A lysine sits on a loop beside two strand phenylalanines in this site on a type II toxin-antitoxin system HicB family antitoxin from Vampirovibrio sp. The binder is an antibody Fv. Every structure and binding effect here is inferred by computation, and none has been observed.

Target: MSNSNEKNLEYYLALPWSFSIEKKNDAGEYYFARVNELKCFTHGQTADEAMKNIMEALQLHIEASIEDGTPIQEPPKPEEFKGQIAYRTKPEKHYQIAKEANRRNISINKLIDQAVDSVISA

Starting design: VH: QVQLQQSGAEVMKPGASVKISCKGTGYKKIWLAIEWVKQRPGHGLERIGEIHPTLGTINYNEKFRGKATFTADKSSKTAYMQLSSLTSEDSAVYYCARIGYGPYSLAYWGQGTSVTVSS VL: DVLMTQTPLSLPVSLGDQASISCRSSQSLLDSNGYTYLEWYLQKPGQSPKLLIYKVSNRASGVPDRFSGSGSGTDFTLKISRVEAEDLGVYYCFQDLDLPFTFGGGTKLEIK

This is the structural model for those sequences.
């Protein structure tokens, strides 16, 4: 019988963890690697070694947390975001936003989206 | 519950070496990285580096390369730091700490080991 | 090395006061991954350091909600809303963005 309701090693390894690998030269040449959502990092002499080491470090981190009964914070999942954001601002700015949206013949939401695009576009 | 027990205070002569132990309890099988931290009176905290006994990796702050050497014995869950060629600058309290757990990045710190290098 | 500068060096308070401790880093602790790598530790007299706050504003397990962390980029603040006797000691900020990871110089919270 499967343990489909229990969060085990396979469950956590399949989560959308994000990784960073960065070449460093401050103490000779090496590669620093990190699981961004956890206090989990390592290094390697090559990018391949650093990637291998960080994958092993992640597995060990998860195994230790399960063994100790310590909760593991899961990475953010895209499907958890409904697209609803509460924006609170001063009444004067709210007026200006509404006035500009009306002038452009678009919704306040669309105006805010356009303004935000230039910040989050990479 | 994870606990780290360090070896006792040491009084050493210049030029000698000292080896500090850090024994972990409360783990079943998995042994994660051990950090080493130096605290001199009036100088705050300074990270020396880390050893990950299970992964087999060691990272030294370059300032301590050649001064500090890390080893570990997984079977006894004991990490060691050796300080070589002691000078008065090495007189400090040395801590081991375990870090690298999940969202509760709780560091379990040893009680500290005082090293005094008398001239 | 990332330099971590704390102010004040000493902060005398009365019990029940609000306390505020500042930490400034020599470079932004915000990584391109969107996370900011700043922690706060408390070392009570005669004890080893203990983690209070990770990633700027998240309280470690067992830390009372009178502790709050805030800030971004290079400027960070730890606030204690009502200081209790058990809060006395030395507070350190710590960056774990870039090796070597470094502590601030410390802020001693003490009774007036």
């Amino acid at each position: 019988m499967s343990n489909s309701n229990e969060k085990n090693l396979e469950y956590y390894l399949a989560l959308p963890w994000s990784f960073s690998i960065e070449k460093k030269n401050d103490a000779g040449e090496y590669y620093f690697a990190r699981v961004n959502e956890l206090k989990c990092f390592t290094h390697g002499q090559t990018a391949d070694e650093a990637m291998k080491n960080i994958m092993e470090a992640l597995q060990l981190h998860i195994e230790a947390s399960i063994e100790d009964g310590t909760p593991i914070q899961e990475p953010p999942k895209p499907e958890e975001f409904k697209g609803q954001i509460a924006y609170r601002t001063k009444p004067e700015k709210h007026y200006q936003i509404a006035k500009e949206a009306n002038r452009r013949n678009i919704s306040i939401n669309k105006l805010i989206d356009q303004a935000v695009d230039s910040v989050i576009s990479a | 519950q994870v606990q780290l027990q360090q070896s006792g205070a040491e009084v050493m002569k210049p030029g000698a070496s000292v080896k500090i132990s850090c024994k972990g309890t409360g783990y079943k099988k998995i042994w994660l990285a051990i950090e080493w931290v130096k605290q001199r009176p009036g100088h705050g905290l300074e990270r020396i580096g880390e050893i990950h006994p299970t992964l087999g990796t060691i990272n030294y702050n370059e300032k301590f390369r050649g001064k500090a050497t890390f080893t570990a014995d997984k079977s006894s869950k004991t990490a060691y730091m050796q300080l070589s060629s002691l000078t008065s600058e090495d007189s400090a309290v040395y801590y081991c700490a375990r870090i690298g757990y999940g969202p509760y990045s709780l560091a379990y710190w040893g009680q500290g080991t005082s090293v005094t290098v008398s001239s | 090395d990332v330099l971590m500068t704390q102010t004040p060096l000493s902060l005398p308070v009365s019990l029940g006061d609000q306390a505020s401790i500042s930490c400034r880093s020599s470079q932004s602790l915000l990584d391109s991954n969107g996370y900011t790598y700043l922690e706060w530790y408390l070392q009570k007299p005669g004890q080893s350091p203990k983690l209070l706050i990770y990633k700027v504003s998240n309280r470690a397990s067992g830390v009372p909600d009178r502790f709050s962390g805030s800030g971004s980029g290079t400027d960070f603040t730890l606030k204690i809303s009502r200081v209790e006797a058990e809060d006395l000691g030395v507070y350190y900020c710590f960056q774990d963005l870039d090796l070597p990871f470094t502590f601030g110089g410390g802020t001693k919270l003490e009774i007036k």

Numbering is sequential along each chain. Antibody residues carry VH or VL, and all others are the target's. The starting design is the first baseline.

## Design 1

Does VH A107D + VL L99Q do anything to binding? Yes, it is predicted to strengthen it, and both edits enter the baseline. VH 107 has no steady contact either way, and VL Q99 in CDR-L3 rests on F32 as the leucine did. These contacts leave the gain unexplained.

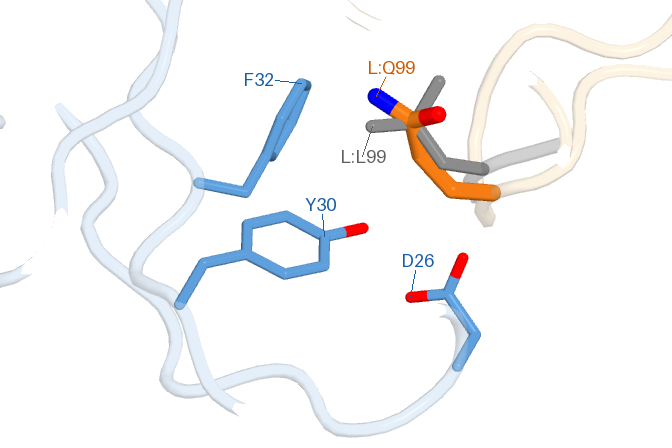
VL L99Q near D26, Y30 and F32, with the old side chain gray, the new one orange and target residues blue. These views use one predicted model apiece and draw its polar contacts as dashes; the text goes by what most predictions agree on, which may be fewer bonds.

## Design 2

Does VL Q99L + VL F101I outperform the baseline? No, it is predicted to fall far short. VL F101 in CDR-L3 lay against F32 and F41, and the variant cannot be placed reliably. Since the starting design accommodates VL L99, the missing ring is the likelier cause.

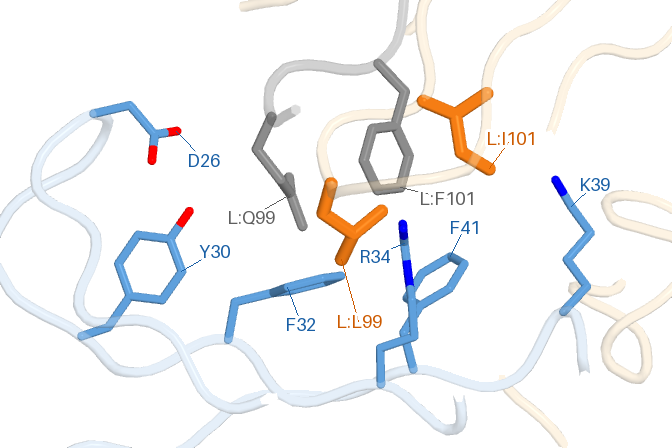
VL Q99L + VL F101I, overlaid on the earlier pose, near D26, Y30, F32, R34, K39 and F41.

## Design 3

Could VH H52Y + VL F101V weaken the interaction? Yes, greatly, by prediction. VH 52 in CDR-H2 goes from grazing L60 to grazing H43, while the valine, perhaps too short, loses F32 and F41. The antibody shifts, and VH L32 leaves L60 and A64.

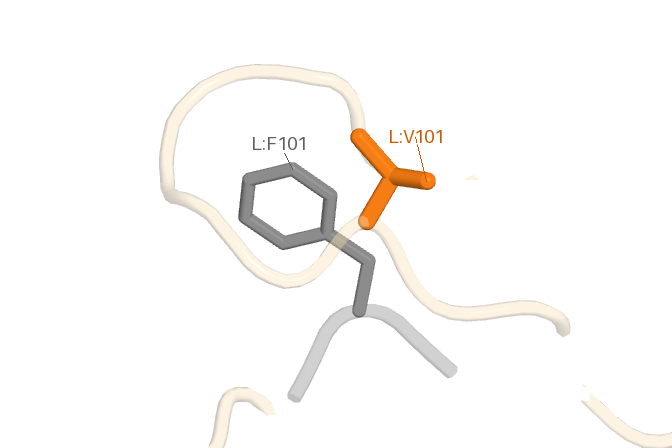
VL F101V, with the old binder overlaid on the new pose and no target residue close enough to draw.

## Design 4

Does VH Y101Q + VL Y35A affect binding? Yes, predicted binding weakens. In CDR-H3, VH Y101 leaned on H61 and hydrogen-bonded to it through the backbone, whereas glutamine only brushes its surroundings. In CDR-L1, alanine gives up the tyrosine's packing on N36 and E37. Either loss could matter.

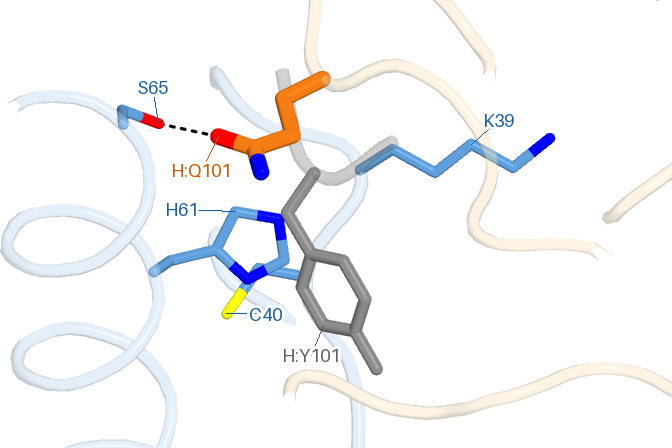
VH Y101Q near K39, C40, H61 and S65.

## Design 5

Is VH E50D + VL K55Y better than the baseline? No, it is predicted to underperform. The shorter acid in CDR-H2 no longer reaches F41. In CDR-L2, tyrosine lies against K39 but drops the lysine's hydrogen bonds to the N36 and E37 backbone, probably a poor exchange.

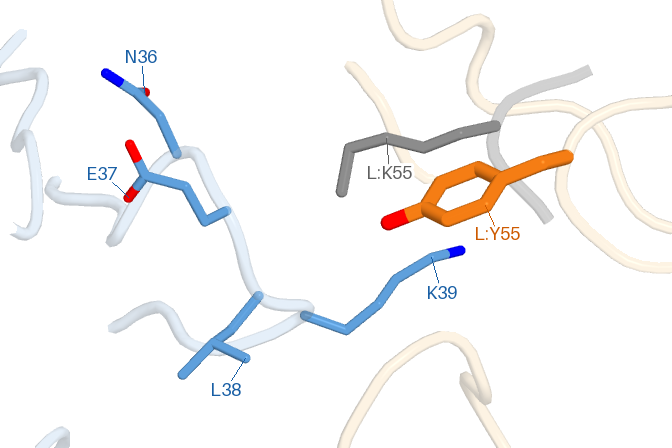
VL K55Y near N36, E37, L38 and K39.

## Design 6

Could VH K28Y + VL E39N loosen the complex? Yes, a large loss is predicted. VH K28 in CDR-H1 packed against E67 and hydrogen-bonded to its backbone, and tyrosine does neither. Neutral asparagine in CDR-L1 forfeits the salt bridge to K39. Both sites plausibly need their charge and reach.

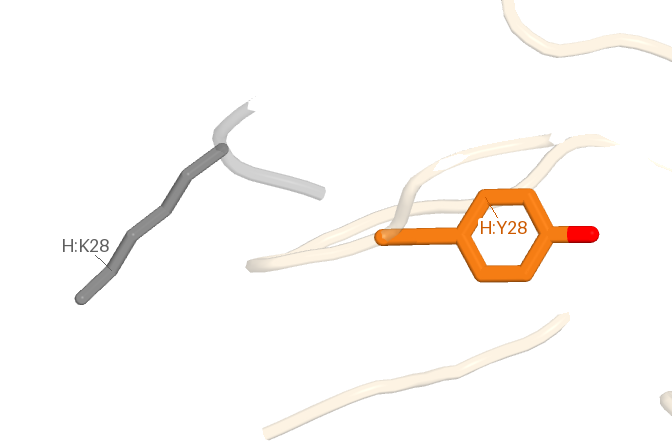
VH K28Y, with the old binder overlaid on the new pose and no target residue close enough to draw.

## Design 7

Does VH Y101F + VL F101M change binding? Yes, it is predicted to weaken it sharply. The pose shifts, with VH F101 keeping H61 and adding A57 and L60. VL M101 holds neither F32 nor F41, suggesting that a flexible hydrophobic chain cannot replace that ring.

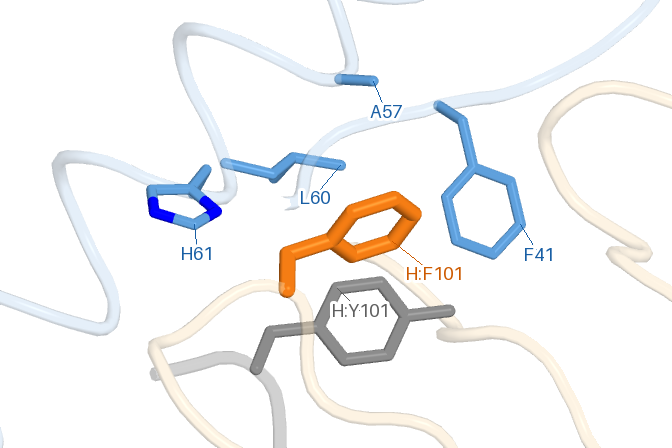
VH Y101F, with the old binder overlaid on the new pose, near F41, A57, L60 and H61.

## Design 8

Would VL L97K + VL F101V beat the baseline? No, it ranks far lower in prediction. VL 97 in CDR-L3 only skims R34 either way, though lysine brings a like charge. Valine again loses F32 and F41. That VL F101 replacements fare badly with different partners implicates the ring, without isolating it.

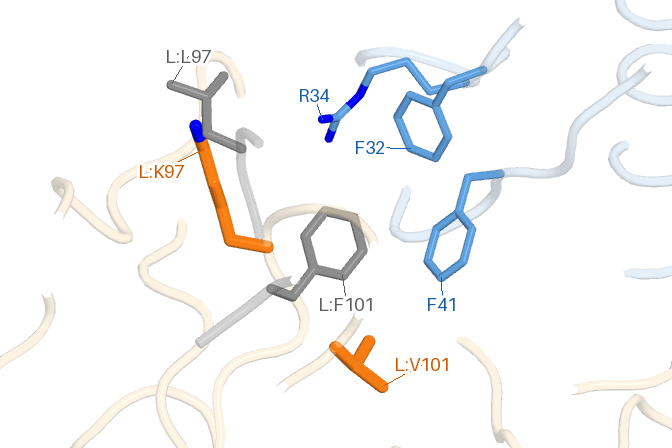
VL F101V + VL L97K near F32, R34 and F41.

## Design 9

Might VL N33D + VL L97Y weaken the interaction? Yes, severely, according to the prediction, and no dependable pose emerges. VL N33 in CDR-L1 touched and hydrogen-bonded to N36. Aspartate removes its donor group and adds negative charge near E37, while tyrosine adds bulk by R34.

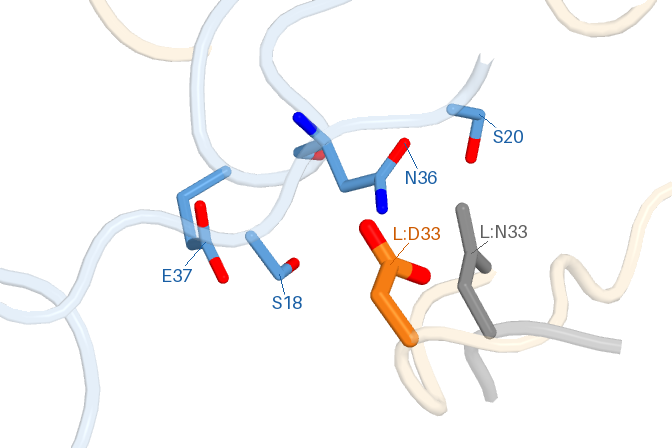
VL N33D, overlaid on the earlier pose, near S18, S20, N36 and E37.

## Design 10

Does VH I58Y + VL N33D make any difference? Yes, predicted binding is far weaker, again without a reliable pose. VH I58 in CDR-H2 bonded to H43 through its backbone, which tyrosine could in principle preserve. Suspicion therefore falls on the recurring aspartate.

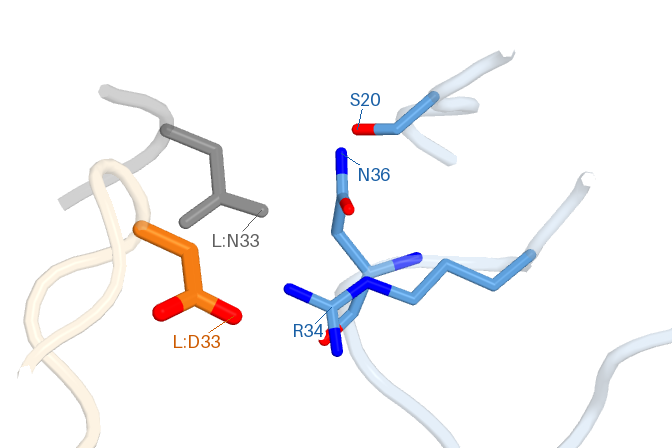
VL N33D near S20, R34 and N36.

## Design 11

Does VL Y54N + VL Q99W improve on the baseline? No, it is predicted to do far worse. Framework position VL 54 goes from no steady contact to grazing K39. Tryptophan spreads over Y30, F32, F41 and H43, hydrogen-bonding to H43 and, through its backbone, K24. However, VL N33 loses its bond to N36 and CDR-H3 loses packing on K39 and Q73, so the bulk may disturb the wider fit.

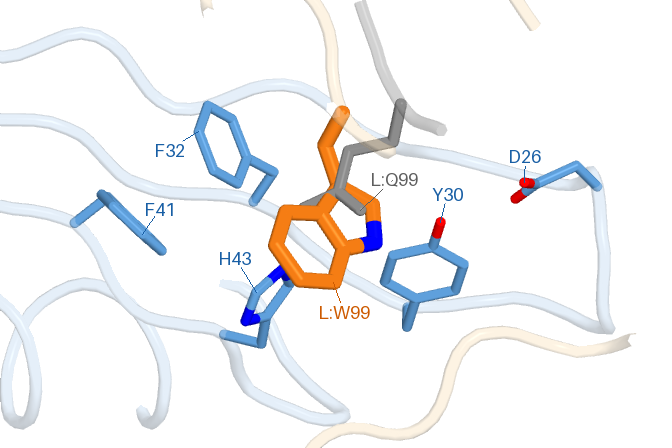
VL Q99W near D26, Y30, F32, F41 and H43.

## Design 12

Could VH I30T + VH Y101T weaken binding? Unlikely; it is predicted to stay similar, and neither edit is kept. VH T30 in CDR-H1 keeps L60 and A64, loses E63 and hydrogen-bonds to E67. VH T101 trades H61 for A64, S65 and a hydrogen bond to T70. Lost packing on K39 and Q73 may offset the new bonds.

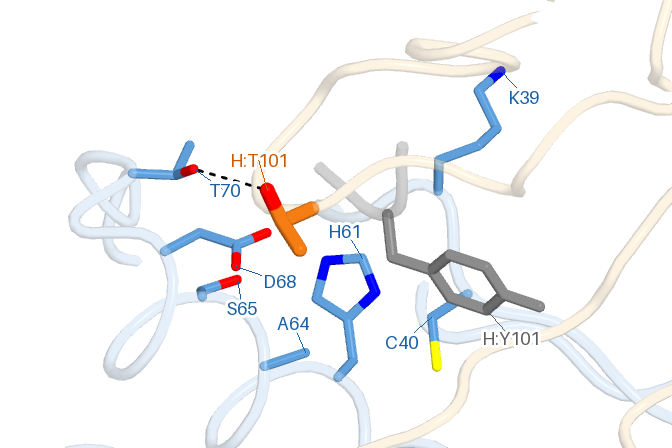
VH Y101T near K39, C40, H61, A64, S65, D68 and T70.

## Design 13

Does VH L55F + VH S105G alter binding? Yes, it is predicted to weaken it. In CDR-H2, phenylalanine keeps E56 and A57 but swaps L60 for N53. VH 105 makes only glancing contact either way. The pose shifts and VH I30 leaves L60 and E63, so leucine may suit this helix better.

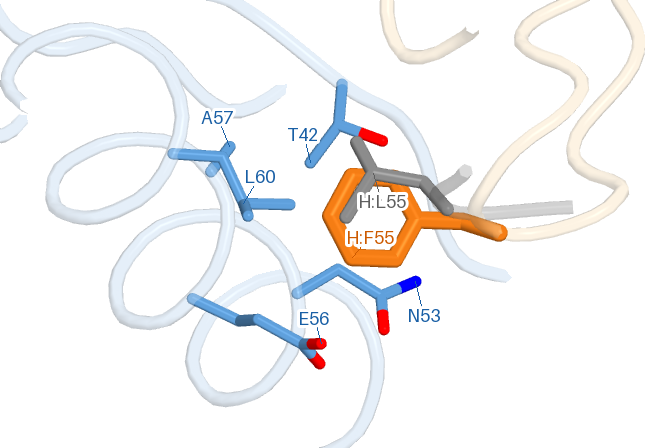
VH L55F near T42, N53, E56, A57 and L60.

## Design 14

Does VH Y101S + VL D31N outperform the baseline? Yes, in prediction, and both edits are carried forward. Serine leaves H61 to nestle against A64 and S65 and hydrogen-bond to D68 and T70, while the VH G102 backbone bonds to H61 and S65. Asparagine in CDR-L1 removes a negative charge near E22. Threonine at VH 101 made similar contacts without a net gain, so the charge relief may matter.

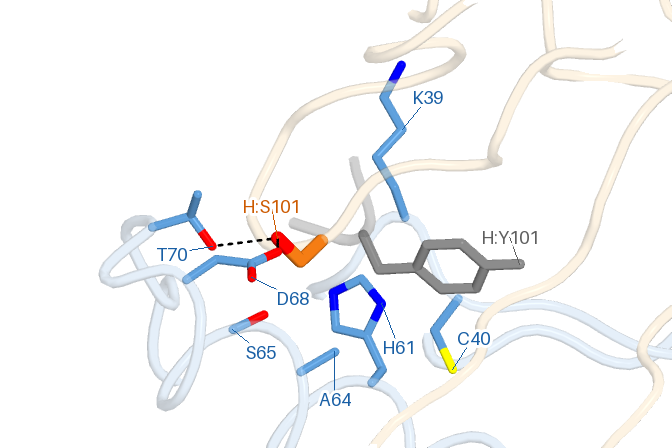
VH Y101S near K39, C40, H61, A64, S65, D68 and T70.

## Design 15

Could VH S105T + VL D98T cost any affinity? Probably not; predicted binding is about level, and the baseline stands. VH T105 hydrogen-bonds to K39. In CDR-L3, VL D98 bridged to K24 but sat near the like-charged E22, and threonine hydrogen-bonds to both. Meanwhile the VH G102 backbone loses S65 and T70, perhaps cancelling the benefit.

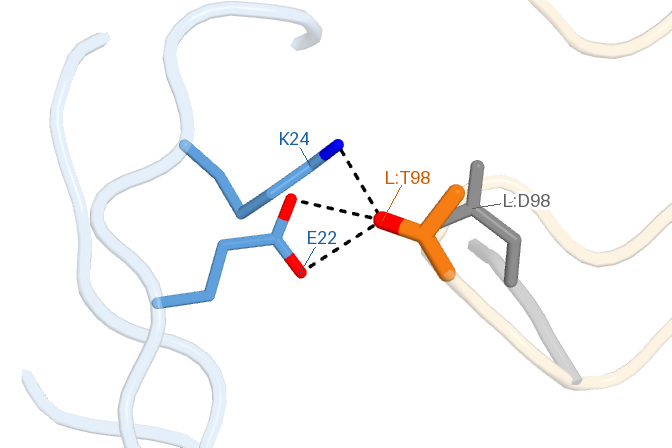
VL D98T near E22 and K24.

## Design 16

Does VH I30T + VL D98T do anything to binding? Yes, it is predicted to strengthen it, and both edits are kept. VH T30 retains packing on L60, E63 and A64 and adds a side-chain hydrogen bond to E67. VL T98 trades the K24 salt bridge for a hydrogen bond and removes the repulsion with E22. Each edit appeared earlier in a neutral pair, so neither earns sole credit.

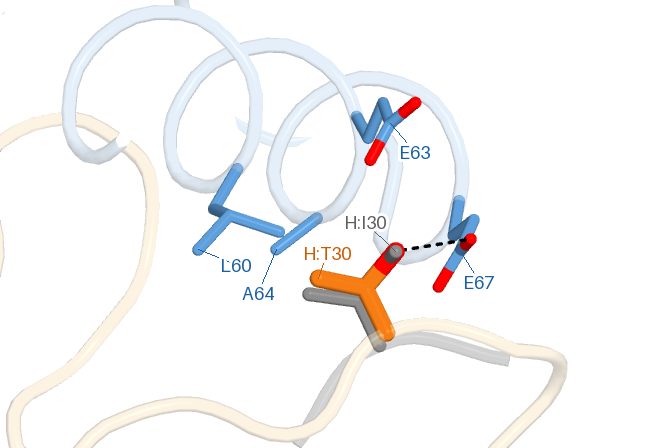
VH I30T near L60, E63, A64 and E67.

## The resulting antibody

Design 16 is the best overall, with a confidently modelled interface and far better predicted binding than the start. It carries VH I30T + VH Y101S + VH A107D + VL D31N + VL D98T + VL L99Q.

Final design: VH: QVQLQQSGAEVMKPGASVKISCKGTGYKKTWLAIEWVKQRPGHGLERIGEIHPTLGTINYNEKFRGKATFTADKSSKTAYMQLSSLTSEDSAVYYCARIGSGPYSLDYWGQGTSVTVSS VL: DVLMTQTPLSLPVSLGDQASISCRSSQSLLNSNGYTYLEWYLQKPGQSPKLLIYKVSNRASGVPDRFSGSGSGTDFTLKISRVEAEDLGVYYCFQDLTQPFTFGGGTKLEIK

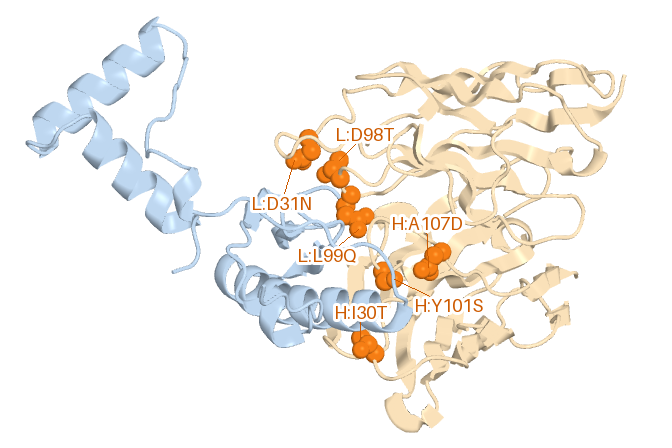
The whole final complex, with the target pale blue, the binder pale orange and side chains that differ from the start as orange spheres.

## What the target wants

Though no edit is tested alone, the predictions favor an aromatic VL F101 against F32 and F41, and the acids VL E39 and VL D96 around K39. Along the N36–E37 loop, they favor a neutral amide at VL 33, tyrosine at VL 35 and lysine at VL 55.

On the helix, they favor leucines at VH 32 and VH 55 against L60, VH K28 beside E67 and VH R98 paired with D68. Small hydroxyl side chains at VH 30 and VH 101 suit E67, D68 and T70. Near E22, neutral polar residues at VL 31 and VL 98 appear preferable to acids.

The predictions argue against aliphatic replacements for VL F101, aspartate at VL 33, a shorter acid at VH 50, and large rings at VL 99 or VH 55.